Designing a minibinder for a Streptacidiphilus DUF3515 protein

How does a small protein take hold of a surface made mostly of strands and loops, where greasy side chains lie among polar ones? Covering the greasy parts pays, but every polar group covered with them gives up its water and needs a new partner. That is our problem at this site on a DUF3515 domain-containing protein from Streptacidiphilus. All the structures and binding effects we will see are computed predictions, with no laboratory test behind them.

Here is the target: MTRIAAPFALTAATALLLTACGGGGGGRVPVAAPTTTGAVAQQCAALQKALPKTLMGLDRRDTTPAGDATAAWGDPAVTLRCGAGMPSVLDPHSKDYNPEGDNLSGAEIGGVCWASVHNPADKSFTFSSVDQQAIVEVYVPGAYFGRQSPLGELAGAVAKASPLDADRKFSCA

And here is the starting binder, 67 residues long: MKLGEPKPYKVILGGKKYDVESEIIEKDGDLEIEVTSDDIDVEQYRSALPIFYPDEDYENVSVKVKR

Backbone model:
Amino acid sequence: MTRIAAPFALTAATALLLTACGGGGGGRVPVAAPTTTGAVAQQCAALQKALPKTLMGLDRRDTTPAGDATAAWGDPAVTLRCGAGMPSVLDPHSKDYNPEGDNLSGAEIGGVCWASVHNPADKSFTFSSVDQQAIVEVYVPGAYFGRQSPLGELAGAVAKASPLDADRKFSCA
Amino acid sequence: MKLGEPKPYKVILGGKKYDVESEIIEKDGDLEIEVTSDDIDVEQYRSALPIFYPDEDYENVSVKVKR
Repeated sequence: MTRIAAPFALTAATALLLTACGGGGGGRVPVAAPTTTGAVAQQCAALQKALPKTLMGLDRRDTTPAGDATAAWGDPAVTLRCGAGMPSVLDPHSKDYNPEGDNLSGAEIGGVCWASVHNPADKSFTFSSVDQQAIVEVYVPGAYFGRQSPLGELAGAVAKASPLDADRKFSCA
Repeated sequence: MKLGEPKPYKVILGGKKYDVESEIIEKDGDLEIEVTSDDIDVEQYRSALPIFYPDEDYENVSVKVKR
């Protein structure tokens, strides 16, 4: 006569594997949010309120994570990051530092100094408002190559939301 | 037909500053950009078109440097 209750060892630890990360179609655009504090966070919040409903004829979309530091338009998405760092090609501490590189250009558009980094492999552009206190980074996928750029539509809002950083060494002037 | 008025730009190409004048001219559905500069590389200028002409489509453009 054996009286020993067997313990039911059932490992049900796989429930998290059934949590599908949201499907991308018609959903939010993944955009890495810059860490922002103080004046830069306030400037990014002001910019977010001024961002247009359409950009380059593209409809605005929600981002993930949600917040004041990111925006997106269209599919494939044009994305904006407020409070970004200097482009790596303009950062002396970056391994990619190359301020004389052939794919780097710059000009003043609408009172904002924009640095442009072109990726010729996929025809994308990354634009950065490098002299503002809150650097605004705008990514344009290569699918839009040859189209009107977003910079004329954005410059007024960027200049109003974020003043010039007097300590910036990069200048279009 | 011209699509925009030429403006002097201070532009940075490959770490150098240039004073440039350019205009976009539409001819029979094609775009031609005339660039006034002493020493700008045509292909380098073409790769930077979205920053210099933010209001214009440039998919089918030719670039002509005038010294």

At the outset, the modelling cannot place this binder on the target with any confidence. Each design makes a swap or two in the best sequence so far, which we call the parent, and is judged against it. Swaps are always in the binder.

Design 1. We begin with E59->A, in a loop, and predicted binding is essentially unchanged. The swap trades a negative charge for a methyl group, but neither version settles on the target, so we have no contacts to compare. The starting sequence remains the parent.

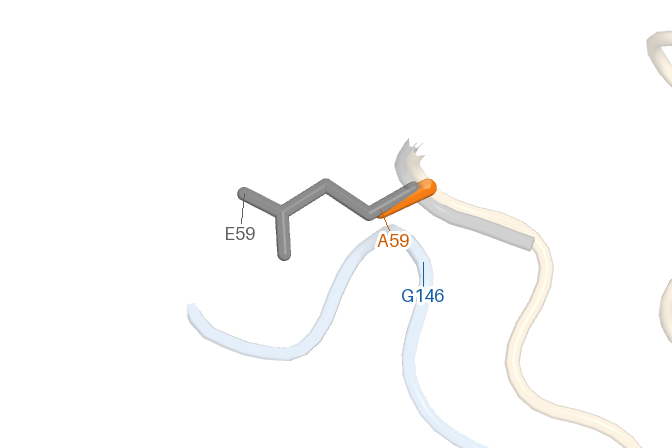
The E59->A swap near target G146, with the old side chain in gray, the new one in orange and target residues in blue. Each close-up shows one of several predicted models, with close polar atoms joined by dashes; some don't hold up in repeat predictions, and the text doesn't count them.

Design 2. Next come K17->E, in the second strand, and A48->G, in the first helix. Predicted binding is reduced. One swap reverses a charge and the other may loosen the helix, but without a reliable complex on either side we cannot say which matters. Neither is kept.

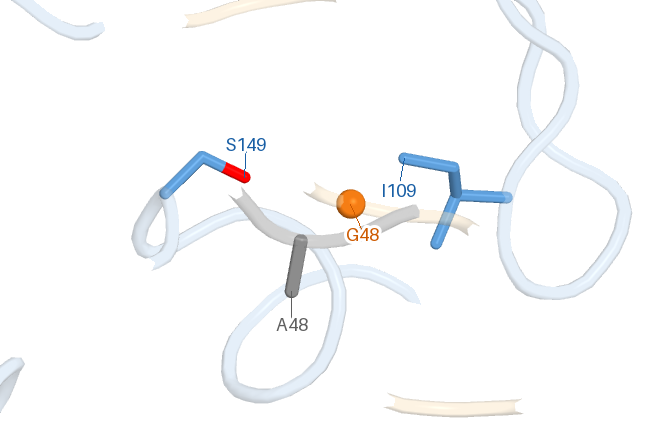
The A48->G swap with target I109 and S149, the old binder laid onto the new pose.

Design 3. With Q44->H, in the helix, predicted binding stays about where it was. An imidazole ring replaces an amide, and the binder still finds no definite place on the target. We keep the parent.

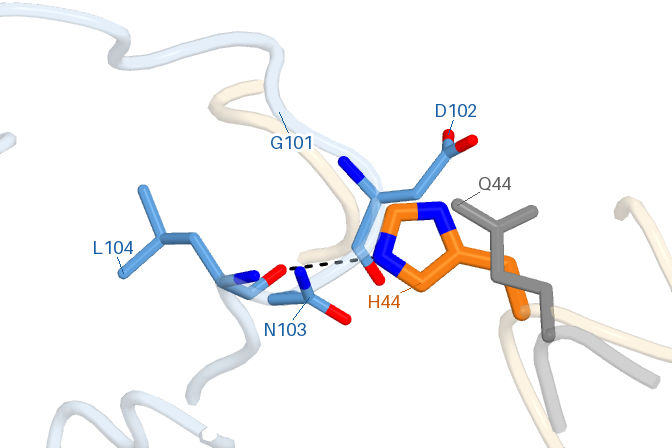
The Q44->H swap beside target G101, D102, N103 and L104.

Design 4. Further along the helix we have I51->V, and predicted binding is greatly improved. The binder now docks convincingly, with V51 resting against the target's S116 and L151. Valine is branched and hydrophobic like isoleucine, but one carbon smaller. Perhaps space here is tight and the shorter side chain lets the helix sit down, though we have no trustworthy earlier pose to check that against. This becomes the parent.

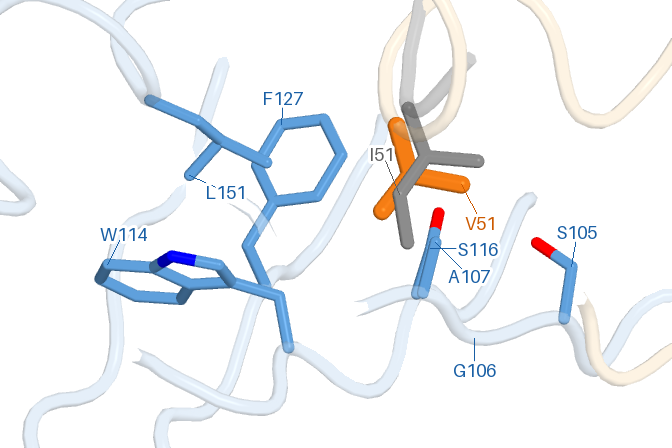
The I51->V swap among target residues including A107, S116, F127 and L151.

Design 5. This design pairs K17->V with F52->Y in the helix, and predicted binding is sharply reduced. In the parent, K17 hydrogen-bonds to the target's backbone at S171 and A173, while F52 lies against target A107. Valine cannot make those side-chain bonds, and tyrosine brings a hydroxyl to a nonpolar contact. Either could explain why the docking becomes uncertain, and both are dropped.

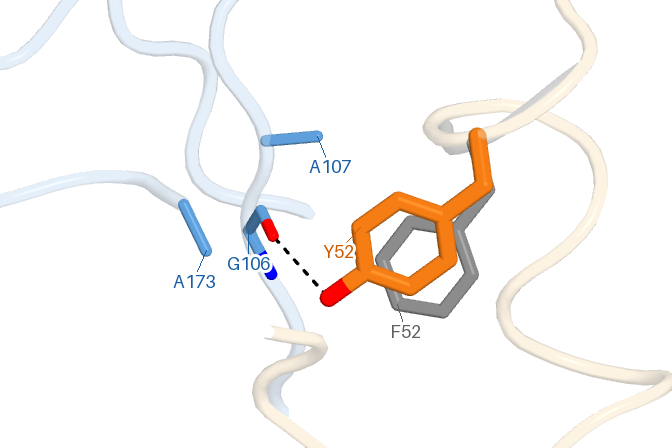
The F52->Y swap, with target G106, A107 and A173.

Design 6. The loop swap P8->K leaves predicted binding much reduced. P8 only grazes the target's A107 and E108, and lysine finds no lasting partner. The other changes are at a distance: binder V51 moves from target S116 and L151 to A107 and F127, and binder K10 loses target A173. Proline restricts the backbone, so it may be helping to hold the binder's shape. P8 stays.

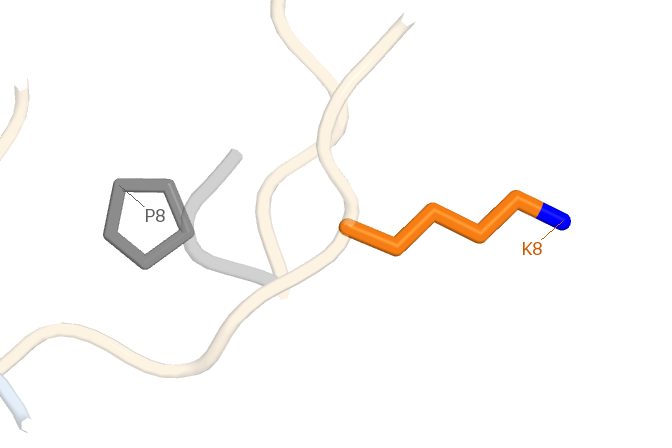
The P8->K swap, with the old binder laid onto the new pose and no target residue close enough to draw.

Design 7. We return to position 44 with Q44->Y, and see a large reduction in predicted binding. Glutamine just brushes the target's D102, whereas with tyrosine the binder has no dependable placement. So light a contact explains little. The bulky ring may crowd that target loop, and histidine offers no check, since it was tried before the binder docked. We keep Q44.

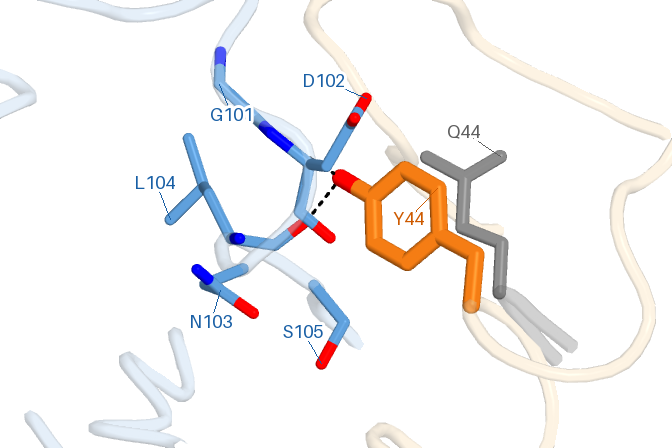
The Q44->Y swap next to the target stretch from G101 to S105.

Design 8. Now F52->Y comes on its own, and predicted binding is greatly reduced. Phenylalanine leans on the target's A107; add a hydroxyl and the whole arrangement becomes uncertain. There may be no room for that oxygen, or no partner for it. This swap is enough to account for design 5, which leaves the effect of K17->V unknown. The parent stands.

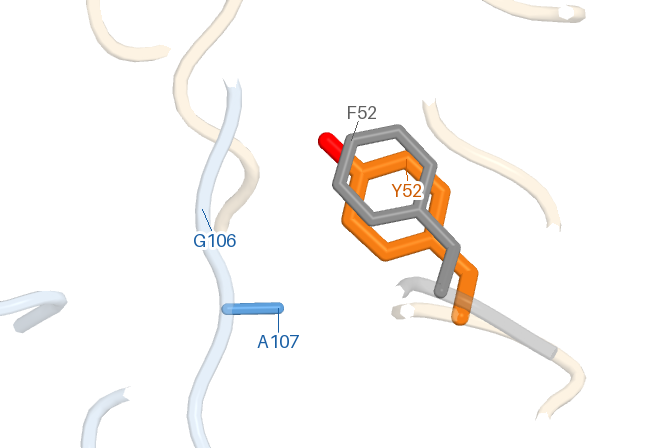
The F52->Y swap beside target G106 and A107.

Design 9. For K17->R together with the loop swap P54->D, predicted binding is again much reduced. In the parent, P54 nestles against the target's I109, L151 and G152, and its backbone hydrogen-bonds to that of S149. Aspartate would put a charge on that nonpolar patch, while arginine might not reproduce the lysine's bonds to target S171 and A173. The variant has no clear binding position, and we cannot divide the blame. Both are discarded.

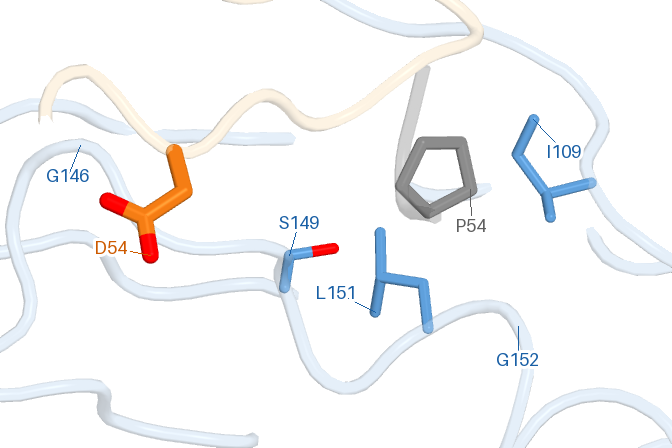
The P54->D swap near target I109, S149, L151 and G152, the variant laid onto the parent's pose.

Design 10. Here the neighboring swaps are P54->A and D55->S. Predicted binding is heavily reduced, and the docking is once more unresolved. D55 only skims the target's Q148 and G152, so suspicion falls on the more deeply engaged proline. Alanine adds no charge, which suggests that the ring's shape or stiffness matters, but neither design changes P54 alone. Both residues stay as they were.

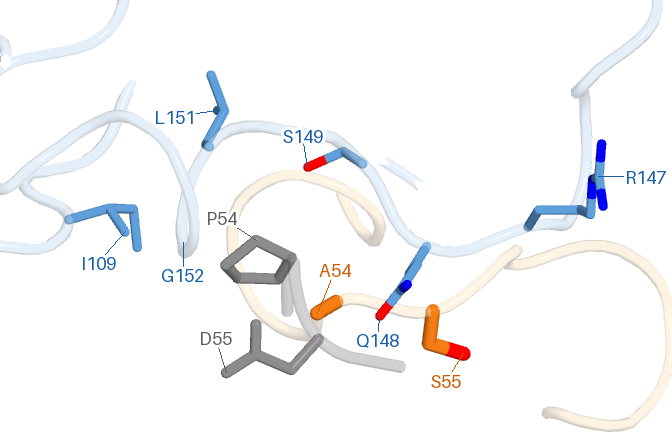
The P54->A and D55->S swaps near target I109, Q148, S149, L151 and G152, the variant laid onto the parent's pose.

Design 11. A little further down the chain, Y58->W gives improved predicted binding. Tyrosine lies along the target's F145, G146 and R147, hydrogen-bonding to the backbone of G146. Tryptophan keeps the backbone-to-backbone bond with G146, bonds to the backbone of R147, and touches F125 as well as F145 and G146. Its larger ring system probably covers this aromatic patch more fully. W58 goes into the parent.

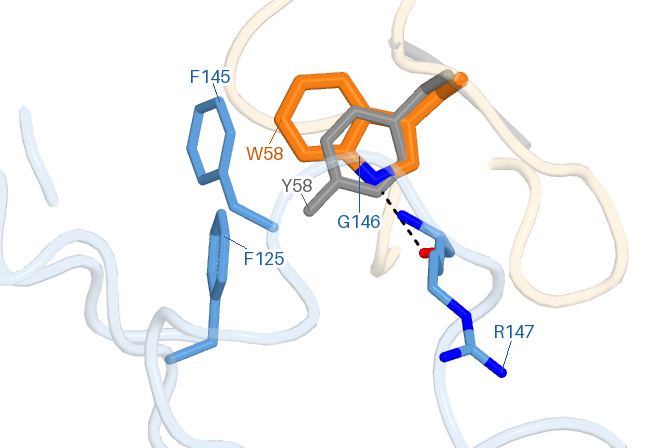
The Y58->W swap against target F125, F145, G146 and R147.

Design 12. We combine I12->Y, in the first strand, with G14->K in the following loop, and predicted binding is reduced. Tyrosine keeps isoleucine's backbone bond to target G106 and its contact with F170, gives up C172, and reaches P99, L104 and S105. Lysine forms a salt bridge with target D102, but glycine's backbone bond to L104 is gone. Elsewhere, binder G15 bonds to target P99 and V51 meets W114. The new contacts sound attractive, yet they may not repay a disturbed backbone pairing. We cannot separate the two swaps, and neither is kept.

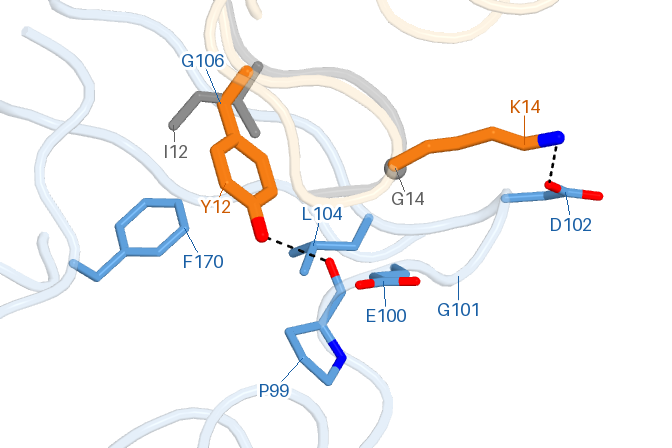
The I12->Y and G14->K swaps, with target residues including P99, D102, L104, G106 and F170.

Design 13. Back in the helix, the swap is F52->I, and predicted binding is improved. Curiously, isoleucine loses phenylalanine's contact with target A107 and makes no steady one of its own. Its neighbor V51 takes up A107 and F127, releasing S116 but keeping L151. Less bulk at 52 may let the helix seat better, which would also fit the result with tyrosine. A similar V51 shift accompanied a loss in design 6, however, so those new contacts are not the whole explanation. I52 is carried forward.

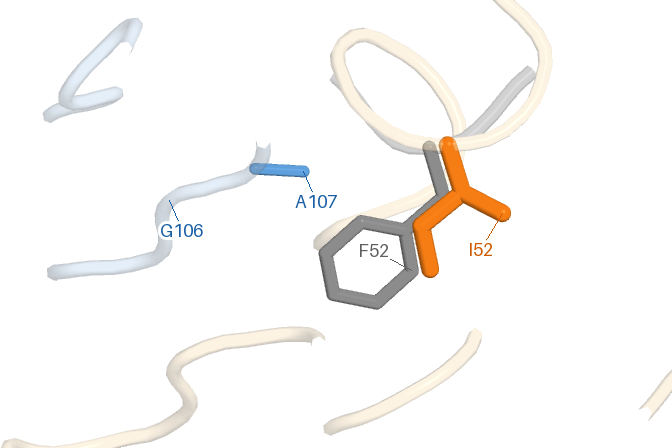
The F52->I swap beside target G106 and A107.

Design 14. With W58->R, predicted binding is strongly reduced. Arginine preserves the hydrogen bonds to the target's backbone at G146 and R147, but loses F125 and F145, and binder E59 no longer rests on G146. Since the bonds survive, the aromatic packing is probably what this position chiefly contributes, as the step from tyrosine to tryptophan also suggests. W58 remains.

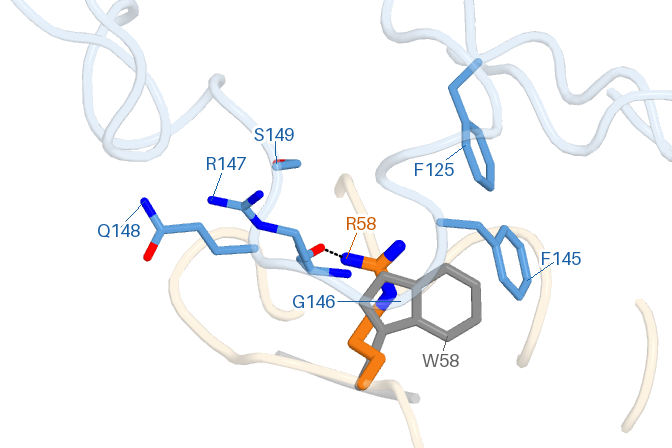
The W58->R swap, with target residues including F125, F145, G146 and R147.

Design 15. We put in S47->L, in the helix, and E56->L, in the loop. The result is improved predicted binding. Serine hardly reaches target F125, whereas leucine sits against the rings of H118 and F145. At 56, a glancing approach to target R147 and Q148 becomes a backbone-to-backbone hydrogen bond with Q148. Better nonpolar coverage and a better seated loop could both contribute, and the two leucines enter the parent together.

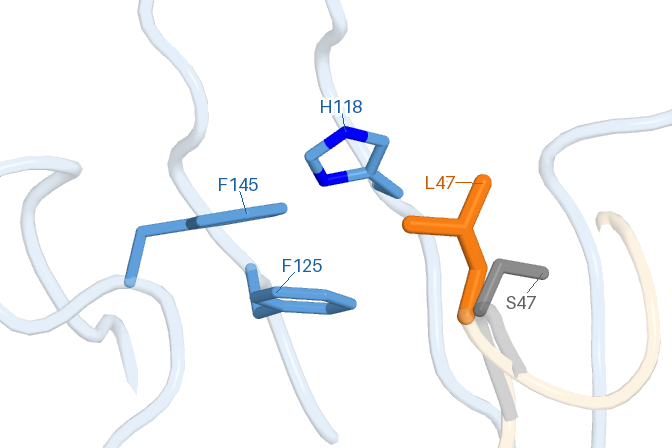
The S47->L swap facing target H118, F125 and F145.

Design 16. The swap is L47->K, and predicted binding is reduced by a wide margin. Lysine leaves the target's H118 and F145 and hydrogen-bonds to N103, while binder K17 loses its packing against A173. An exposed polar bond seems a poor exchange for covering those rings. This supports leucine at 47, though it does not tell us how much of the previous gain came from L56. We keep L47.

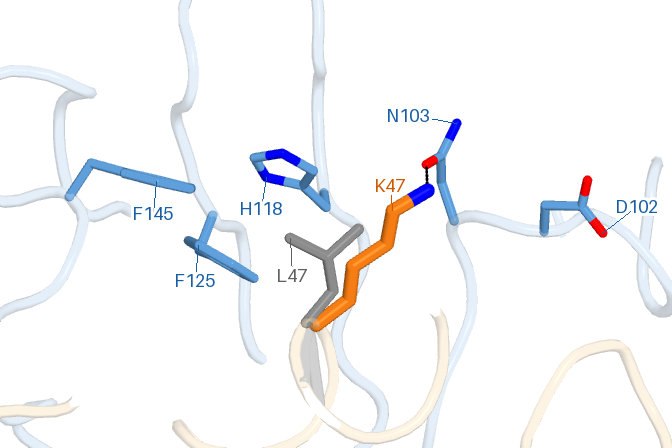
The L47->K swap, with target residues including N103, H118 and F145.

The best overall is design 15, which carries S47->L, I51->V, F52->I, E56->L and Y58->W. It has a confidently modelled interface, and its predicted binding is greatly improved over the start.

Its sequence is: MKLGEPKPYKVILGGKKYDVESEIIEKDGDLEIEVTSDDIDVEQYRLALPVIYPDLDWENVSVKVKR

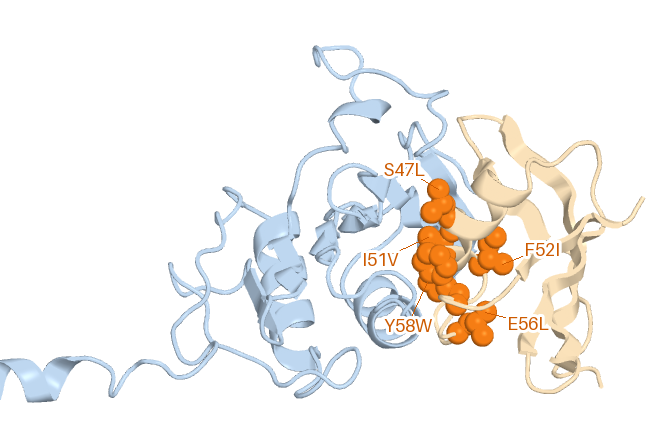
The final complex, with the target in pale blue, the binder in pale orange and the side chains that differ from the start as orange spheres.

So what does this target want? The predictions favor nonpolar side chains of well-matched size. At binder position 51, that is a compact valine against the target's G106, A107, F127 and L151, and beside it an isoleucine at 52 in preference to an aromatic ring. The target's own rings are best met by leucine at 47, on H118 and F145, and tryptophan at 58, on F125 and F145. Binder P50 also covers F125 and F127, and P54 covers I109, L151 and G152, although P50 is untested and P54 is never changed alone.

Around that packing, the modelled interface relies on hydrogen bonds to the target's backbone. Binder I12, G14 and G15 meet G106, L104 and P99; K17 reaches S171 and A173; and P54 and the stretch from L56 to E59 run along the target's loop from G146 to S149. The predictions favor preserving these pairings, along with P8. They argue against tyrosine at 44 or 52, and against a long, positively charged side chain at 47 or 58, even when it offers a hydrogen bond.